Antibody Fv variants against a bacterial YlxP-like protein

The target was a bacterial YlxP-like protein: MVVGILTVKLGIPGARSLKEKRKVVRSVKDRVKAKFNASIAEVANHDLHQTATLGVSVVSADAPHADSQLQKILSLINETALVSHVSTELLNINER

The starting Fv, numbered sequentially along each chain, was: VH: QVELVQSGAEVKKPGESLKISCKGSGYDVTNSFIGWVRQAPGKGLEWMGIINLRYSLKRYSPSFQGQVTISADKSISTAYLQWSSLKASDTAMYYCARPMEKGFNLDLEYWGQGTLVTVSS VL: DIALTQPASVSGSPGQSITISCTGTSSDVEDSPYVSWYQQHPGKAPKLMIYEDSKRPSGVSNRFSGSKSGNTASLTISGLQAEDEADYYCSSWDDSLKAAVFGGGTKLTVL

Co-folded model of the target and the binder:
Amino acid sequence: MVVGILTVKLGIPGARSLKEKRKVVRSVKDRVKAKFNASIAEVANHDLHQTATLGVSVVSADAPHADSQLQKILSLINETALVSHVSTELLNINER
Amino acid sequence: QVELVQSGAEVKKPGESLKISCKGSGYDVTNSFIGWVRQAPGKGLEWMGIINLRYSLKRYSPSFQGQVTISADKSISTAYLQWSSLKASDTAMYYCARPMEKGFNLDLEYWGQGTLVTVSS
Amino acid sequence: DIALTQPASVSGSPGQSITISCTGTSSDVEDSPYVSWYQQHPGKAPKLMIYEDSKRPSGVSNRFSGSKSGNTASLTISGLQAEDEADYYCSSWDDSLKAAVFGGGTKLTVL
Repeated sequence: MVVGILTVKLGIPGARSLKEKRKVVRSVKDRVKAKFNASIAEVANHDLHQTATLGVSVVSADAPHADSQLQKILSLINETALVSHVSTELLNINER
Repeated sequence: QVELVQSGAEVKKPGESLKISCKGSGYDVTNSFIGWVRQAPGKGLEWMGIINLRYSLKRYSPSFQGQVTISADKSISTAYLQWSSLKASDTAMYYCARPMEKGFNLDLEYWGQGTLVTVSS
Repeated sequence: DIALTQPASVSGSPGQSITISCTGTSSDVEDSPYVSWYQQHPGKAPKLMIYEDSKRPSGVSNRFSGSKSGNTASLTISGLQAEDEADYYCSSWDDSLKAAVFGGGTKLTVL
């Protein structure tokens, strides 16, 4: 079993308030959840209105499939907001 | 010691193709972005686009969309800027650059030495 | 399209302070996009001097400071030195273009 973890920083330069930022973040989360079996949440910078840090996780049988899912999720996020930083990790979690 | 090393100067004729390169080292190049900036002789800086090497996640300035191709080969930590048919107006210095890791935007912290492209009859 | 307007040139004497302005075309945004500043000496690659309006990267002298008020960002250089003679570019994200843009540049001459 592989867990794919994506951490992404978004720039939201058009957001003038936390309300406007939260609308963009909600749109991203809803779009990802609609197309992928993934967990997604804002994990840092909640009080900054021109940026958001999102965490994403997927579960897969193997690393290539997990990585492919993260790539597709990242491409979808990039359609909605400015992706400024990407960090990925693939955790191989086997029963022994 | 973050380093971006670009391919050498090019002299070309209109209509020829060209692919220039930017190789990163001294950091996690595969998960990072490399951006491209143009500077025509005696002119200002123009942001062309950016690519994340691992996923080939790209963004172009509209002025350059369809005019150039930004690509990468993550296995050799290298980004490319490519023209299918050069014009005299493509004569410029081309810089690659890496954005800072701790900022919120794609502010370009580390720069290559530049590649001078000259296109003339 | 958002344009970043800079003066074509500014000058100052050694030891003085000078300010370079960068004005966006939109004045109706409560929080304008972050602005960055780049220094470029002739024949050299640009160097990032200021990011996120007022922050300095590691290794940039505290003689360089950035600020922003409304639609105008400012780069201030205190204790002007001969090596500060260069071109200076502001940059910001243009949300309508979905791309970064640079100002036209300002040539700083040290008299």

Nothing was measured at the bench; all structures and effects on binding were computed predictions.

The first mutant was VH Phe104Thr + Leu106Gly, in CDR-H3. In the starting template, VH Phe104 rested against target Thr51, and VH Leu106 against target Leu82 and Ser84. Predicted binding was reduced. The mutant could not be placed reliably on the target. Removing so much hydrophobic surface may have cost packing, but neither mutation could be singled out.

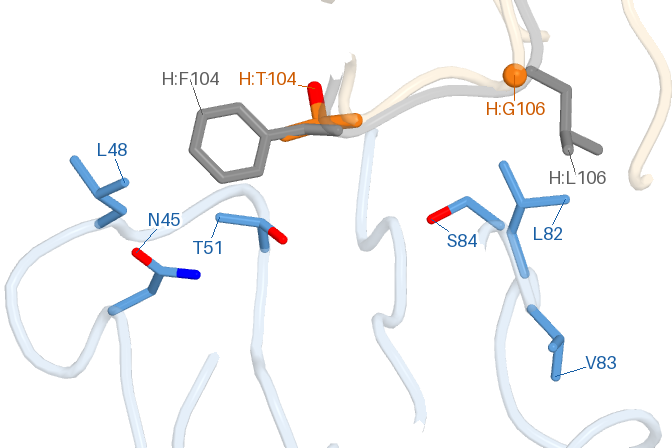
VH Phe104Thr + Leu106Gly laid onto the template's pose near target Thr51, Leu82 and Ser84, with old side chains gray, new ones orange and target residues blue. Dashes in these pictures mark polar contacts in a single prediction; the text follows the consensus of the predictions, so the two can differ.

VH Leu106Ser changed only the leucine lying against target Leu82 and Ser84. It came out behind in the prediction. No dependable pose emerged, though a small polar serine would plausibly cover target Leu82 less well than leucine did.

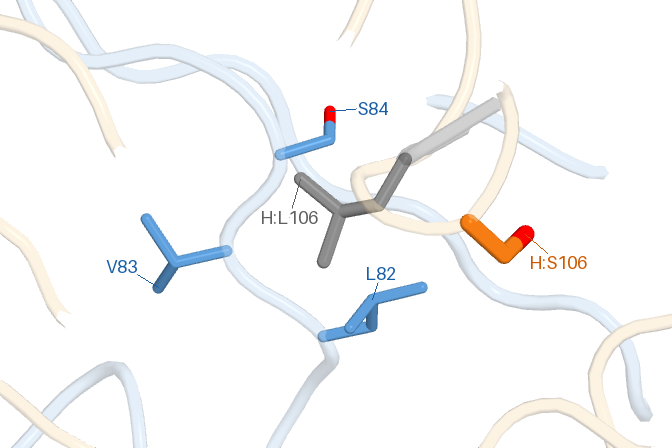
VH Leu106Ser laid onto the template's pose, beside target Leu82, Val83 and Ser84.

VH Tyr55Arg replaced a CDR-H2 tyrosine that hydrogen-bonded to target Asp67 and touched Gln71, Leu74, Val86 and Thr88. Predicted binding was greatly reduced, and the arrangement of the complex became uncertain. Although arginine can pair with aspartate, its flexible, charged chain probably could not stand in for the ring.

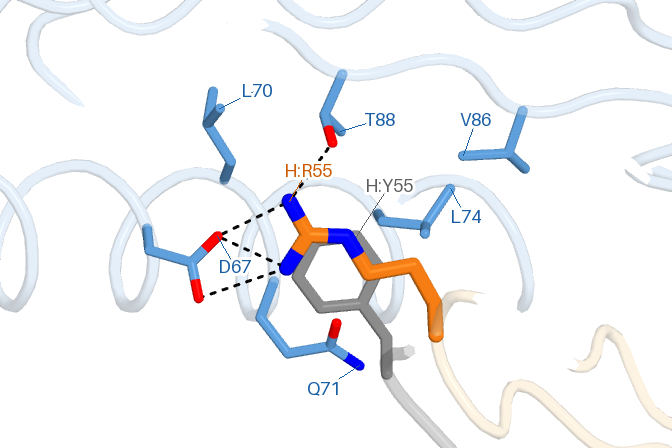
VH Tyr55Arg among target Asp67, Gln71, Leu74 and Thr88.

In VH Asn105Gln, a CDR-H3 residue that only grazed target Leu82 and Ser84 was lengthened. Predicted binding was essentially unchanged, and the template stayed. Glutamine packed against both residues and hydrogen-bonded to the target Val83 backbone, but VH Leu106 lost target Ser84, perhaps offsetting the gain.

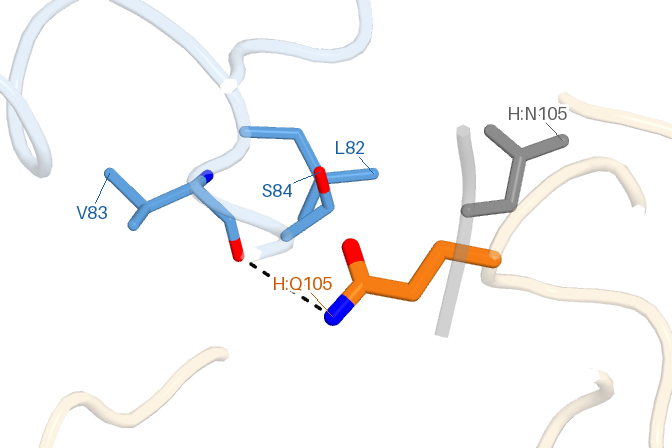
VH Asn105Gln beside target Leu82, Val83 and Ser84.

VH Phe104Thr, on its own, removed the ring resting on target Thr51. The mutant came out about level in the prediction and was not kept. Threonine touched target Gln50 and Thr51, suggesting that the ring was dispensable and that the glycine had been the main liability in the first mutant.

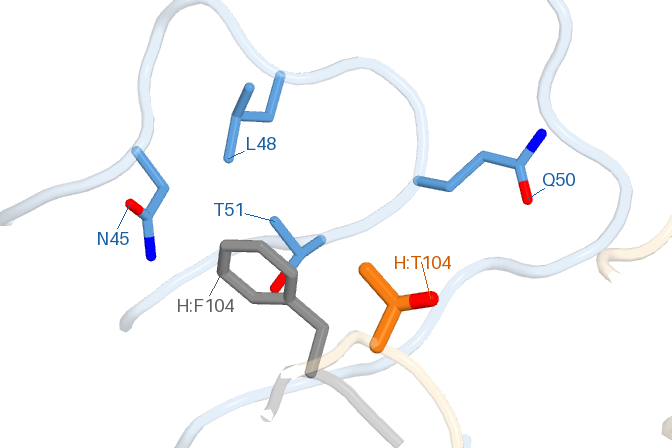
VH Phe104Thr near target Leu48, Gln50 and Thr51.

VH Leu57Val shortened a CDR-H2 side chain in contact with target Leu74, Asn78 and Val83. Predicted binding improved, and this became the template. Valine lay along the target helix at Leu74, Ser75 and Asn78, while VH Arg54 lost its hydrogen bond to target Thr88. The compact, branched side chain may have fitted the helix surface better.

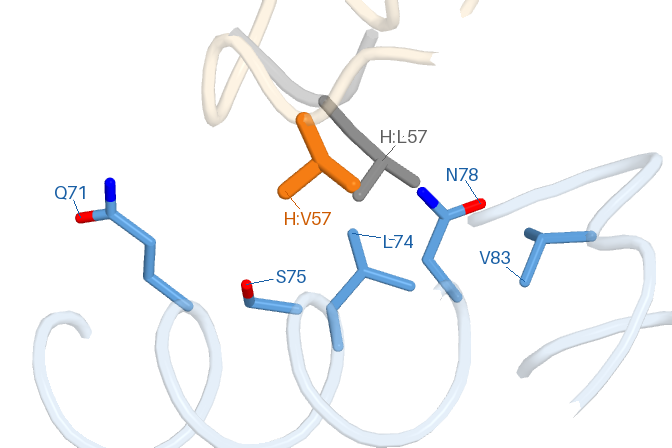
VH Leu57Val with target Leu74, Ser75, Asn78 and Val83.

VH Phe33Tyr added a hydroxyl to the CDR-H1 ring that covered target Val83, Ser84, His85 and Val86. It came out far behind in the prediction. Tyrosine kept only the valine contacts. A likely reason was the cost of bringing a polar group onto a hydrophobic patch without a hydrogen-bond partner on the target.

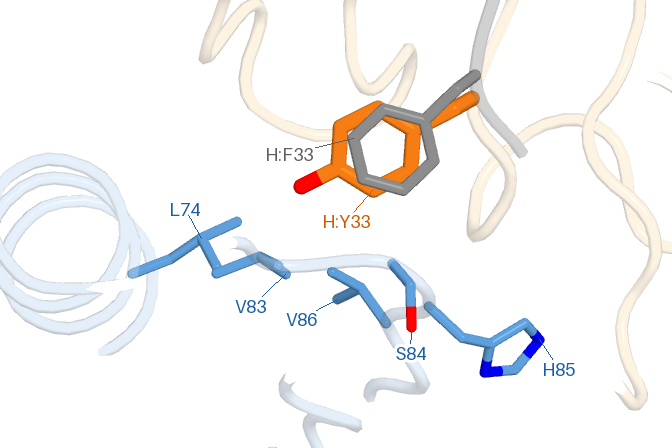
VH Phe33Tyr beside target Val83, Ser84, His85 and Val86.

Next was VH Asn52Phe, at a CDR-H2 position that scarcely reached target Leu74 and Val86. This mutant came out ahead in the prediction and was carried forward. Phenylalanine packed against both, probably filling a hydrophobic space between the target's helix and strand. VH Tyr55 gained target Leu70 but lost a hydrogen bond to Thr88, and VH Phe33 let go of target Ser84.

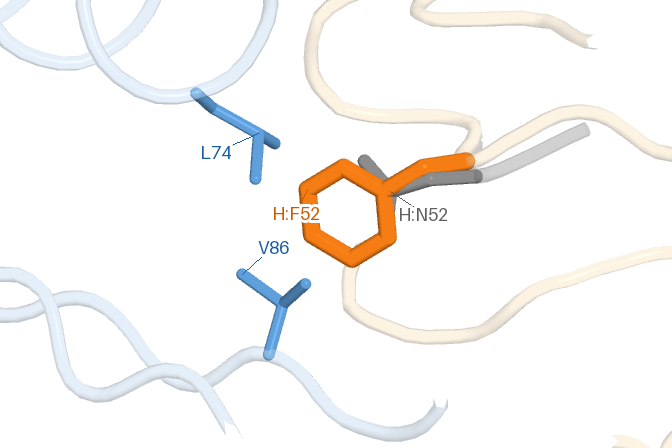
VH Asn52Phe with target Leu74 and Val86.

VH Phe33Trp + Arg59Ile altered the ring on target Val83 and Val86, along with an arginine that hydrogen-bonded to the target's Asn78 side chain and its backbone at Asn78 and Ala81. Predicted binding was sharply reduced. Tryptophan held only target Val83, isoleucine merely touched Asn78, and VH Val57 lost target Ser75 and Asn78. An oversized ring, the missing hydrogen bonds or both could have been responsible.

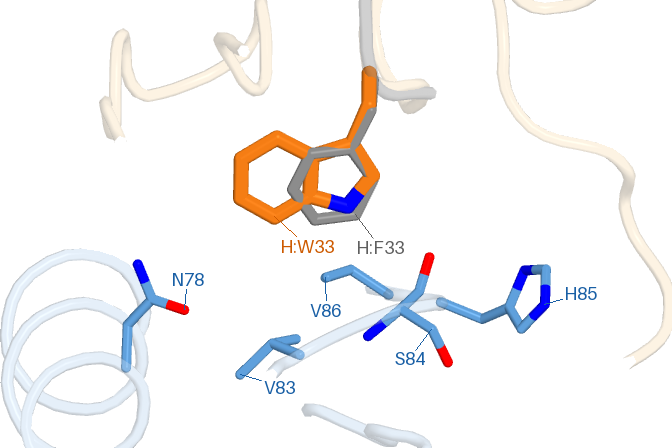
VH Phe33Trp near target Asn78, Val83 and Val86.

VH Tyr55Phe + Leu106Asp followed. The tyrosine had hydrogen-bonded to target Asp67 and packed against Asp67, Leu70, Gln71 and Thr88; the leucine had touched target Leu82 and Ser84. The pair fell far behind in the prediction. Phenylalanine preserved the packing without the bond to target Asp67, which formed a salt bridge with VH Arg54. Aspartate made no lasting contact. A charge beside target Leu82 was plausibly costly, but its effect could not be separated from that of the lost hydroxyl.

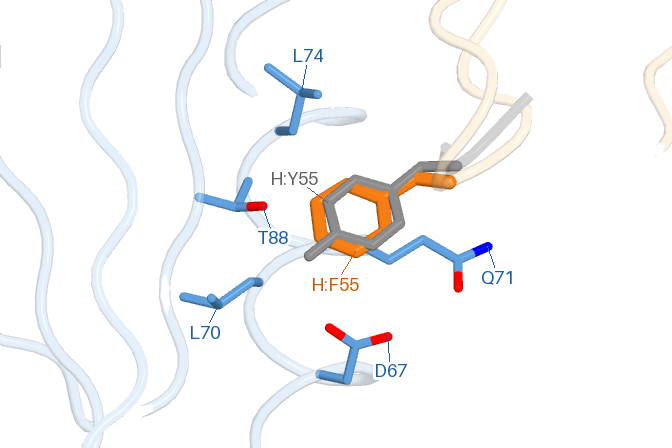
VH Tyr55Phe among target Asp67, Leu70, Gln71, Leu74 and Thr88.

VH Phe104Thr was tried on the current template, where the ring touched target Leu48, Gln50 and Thr51. Predicted binding was about the same, so phenylalanine stayed. Threonine retained target Thr51 and made a backbone hydrogen bond to Ser84. New contacts elsewhere, including VH Glu101 with target His85, may have compensated for the smaller side chain.

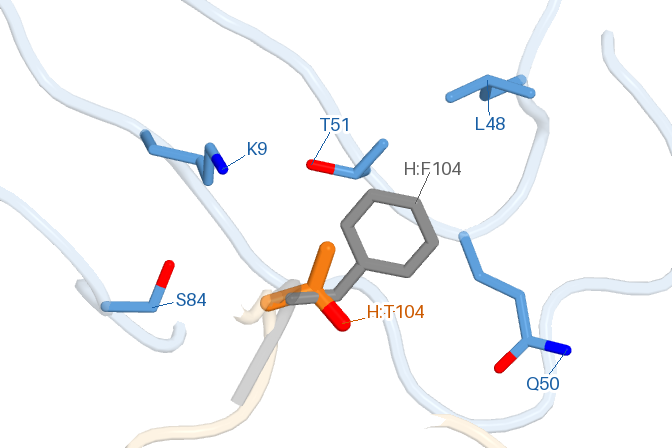
VH Phe104Thr with target Leu48, Gln50, Thr51 and Ser84.

VL Tyr34Asn + Lys98Leu replaced a CDR-L1 tyrosine that packed and hydrogen-bonded with target Gln50, and a CDR-L3 lysine that brushed target Thr80. Predicted binding was improved, and both mutations entered the template. Asparagine touched target Pro13, leucine lay against target Ala81 and Leu82, and VL Asp31 gained a salt bridge to target Arg16. Leucine seemed well suited to that nonpolar loop, although neither mutation was tested alone.

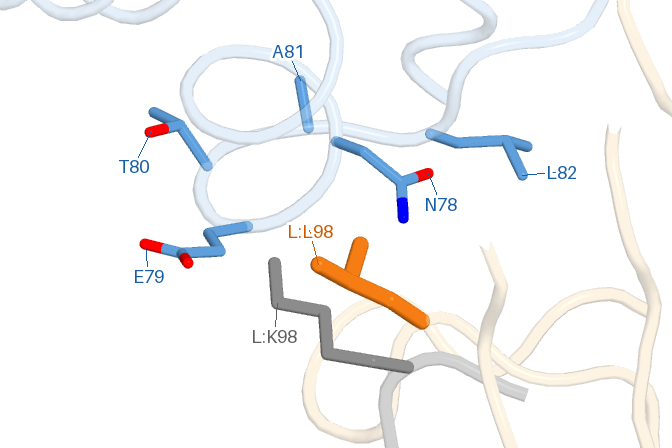
VL Lys98Leu beside target Thr80, Ala81 and Leu82.

VH Phe104Gln put an amide in place of the ring on target Leu48, Gln50 and Thr51. The prediction placed it behind the template. Only the existing backbone hydrogen bond to target Ser84 survived. Since the tolerated threonine had kept hold of target Thr51, some packing there appeared to matter more than aromatic character.

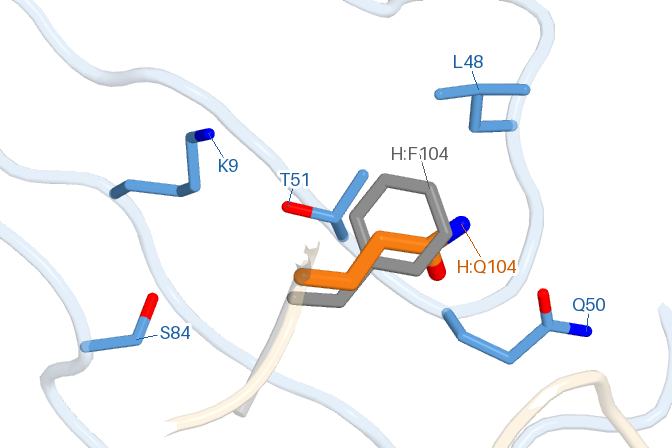
VH Phe104Gln near target Leu48, Gln50, Thr51 and Ser84.

With VH Phe33Leu, the ring against target Val83 and Val86 became an aliphatic chain. Predicted binding was reduced. Leucine only skimmed target Val83, Ser84 and His85, and new hydrogen bonds from VH Asn31 to target Thr88 did not make up the difference. The position seemed to need phenylalanine's reach and shape as well as its hydrophobicity.

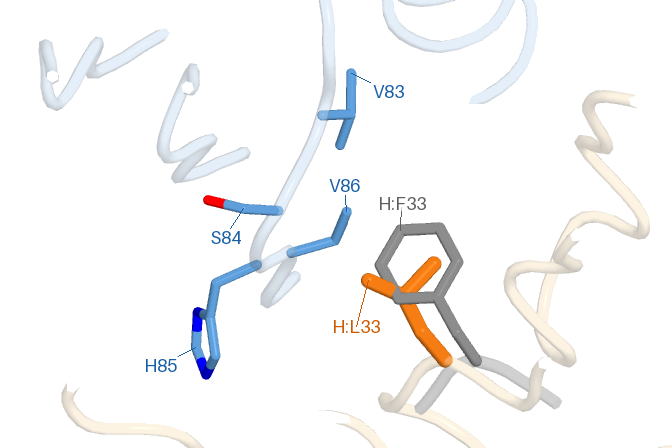
VH Phe33Leu beside target Val83, Ser84, His85 and Val86.

VH Tyr55Leu exchanged the tyrosine that bonded to target Asp67 and lay against Leu70, Gln71 and Thr88. A large reduction in predicted binding followed. Leucine touched only target Leu70 and Gln71. VH Arg54 picked up target Asp67, and VH Asn31 and Phe52 reached target Thr88, but these contacts apparently could not replace the ring and its hydroxyl.

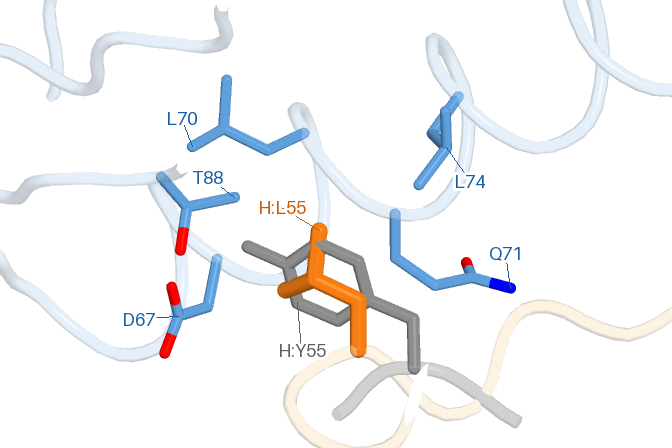
VH Tyr55Leu among target Asp67, Leu70, Gln71 and Thr88.

VH Tyr55Thr placed a short, hydroxyl-bearing side chain at the same site, where tyrosine spanned target Asp67 and Thr88. It came out far behind in the prediction, with no trustworthy pose from which to read contacts. Presumably a hydroxyl was of little use without the ring to carry it out to the target.

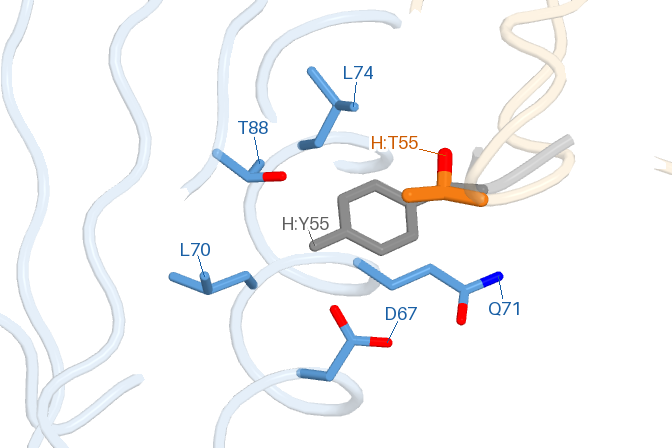
VH Tyr55Thr with target Asp67, Leu70, Gln71 and Thr88.

VH Val57Tyr enlarged the residue seated on target Leu74, Ser75 and Asn78. Predicted binding was strongly reduced. Tyrosine touched only target Asn78, and VH Lys58 lost its backbone hydrogen bond to that residue, although VH Arg54 gained a salt bridge to target Asp67. The ring was probably too bulky to sit close to the helix.

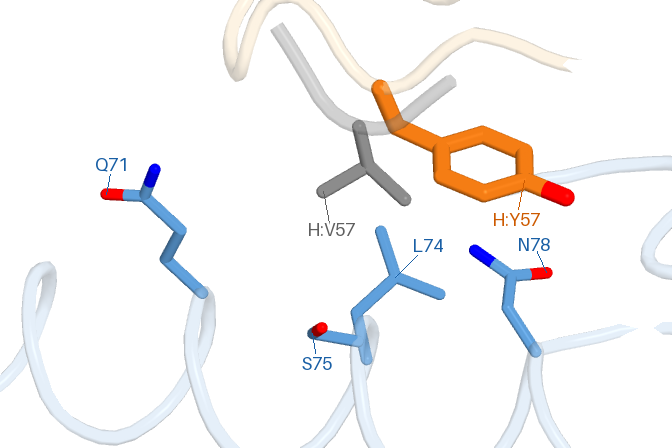
VH Val57Tyr beside target Leu74, Ser75 and Asn78.

VH Val57Leu + Asn105Ser changed the valine on target Leu74, Ser75 and Asn78 and the asparagine now touching target Leu82. This mutant came out behind in the prediction. Leucine kept the helix contacts, but the backbone hydrogen bonds from VH Tyr55 and Lys58 to target Gln71 and Asn78, respectively, disappeared. Serine only grazed target Ser84. The result agreed with the earlier preference for valine, though serine may have contributed.

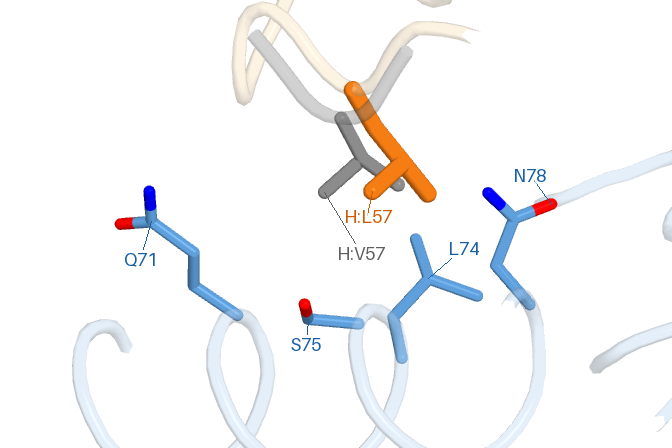
VH Val57Leu near target Gln71, Leu74, Ser75 and Asn78.

The best design carried VH Leu57Val + Asn52Phe and VL Tyr34Asn + Lys98Leu. It came out far ahead of the start in the prediction, with a confidently modelled interface. Its sequence was: VH: QVELVQSGAEVKKPGESLKISCKGSGYDVTNSFIGWVRQAPGKGLEWMGIIFLRYSVKRYSPSFQGQVTISADKSISTAYLQWSSLKASDTAMYYCARPMEKGFNLDLEYWGQGTLVTVSS VL: DIALTQPASVSGSPGQSITISCTGTSSDVEDSPNVSWYQQHPGKAPKLMIYEDSKRPSGVSNRFSGSKSGNTASLTISGLQAEDEADYYCSSWDDSLLAAVFGGGTKLTVL

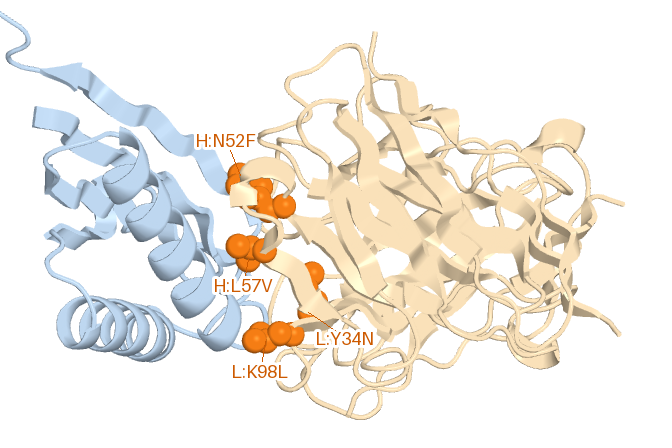
The whole final complex, with the target pale blue, the Fv pale orange and side chains that differ from the start as orange spheres.

Overall, the predictions favored closely fitted hydrophobic side chains over target Leu74, Leu82, Val83 and Val86, with polar contacts around them. In VH, this meant phenylalanine at 33 and 52, a compact valine at 57, leucine at 106, and tyrosine at 55, whose ring packed while its hydroxyl reached target Asp67. VH Arg59 and the VH Lys58 backbone hydrogen-bonded with target Asn78. There was more latitude at VH 104, which accepted phenylalanine or threonine, and VH 105, which accepted asparagine or glutamine. In VL, Asn34 and Leu98 were favored as a pair, joining Trp93 on the target loops around Pro13 and Leu82. The predictions argued against removing the ring at VH 55, shrinking or adding a hydroxyl to VH Phe33, adding bulk at VH 57, and placing glutamine at VH 104 or a small polar residue at VH 106.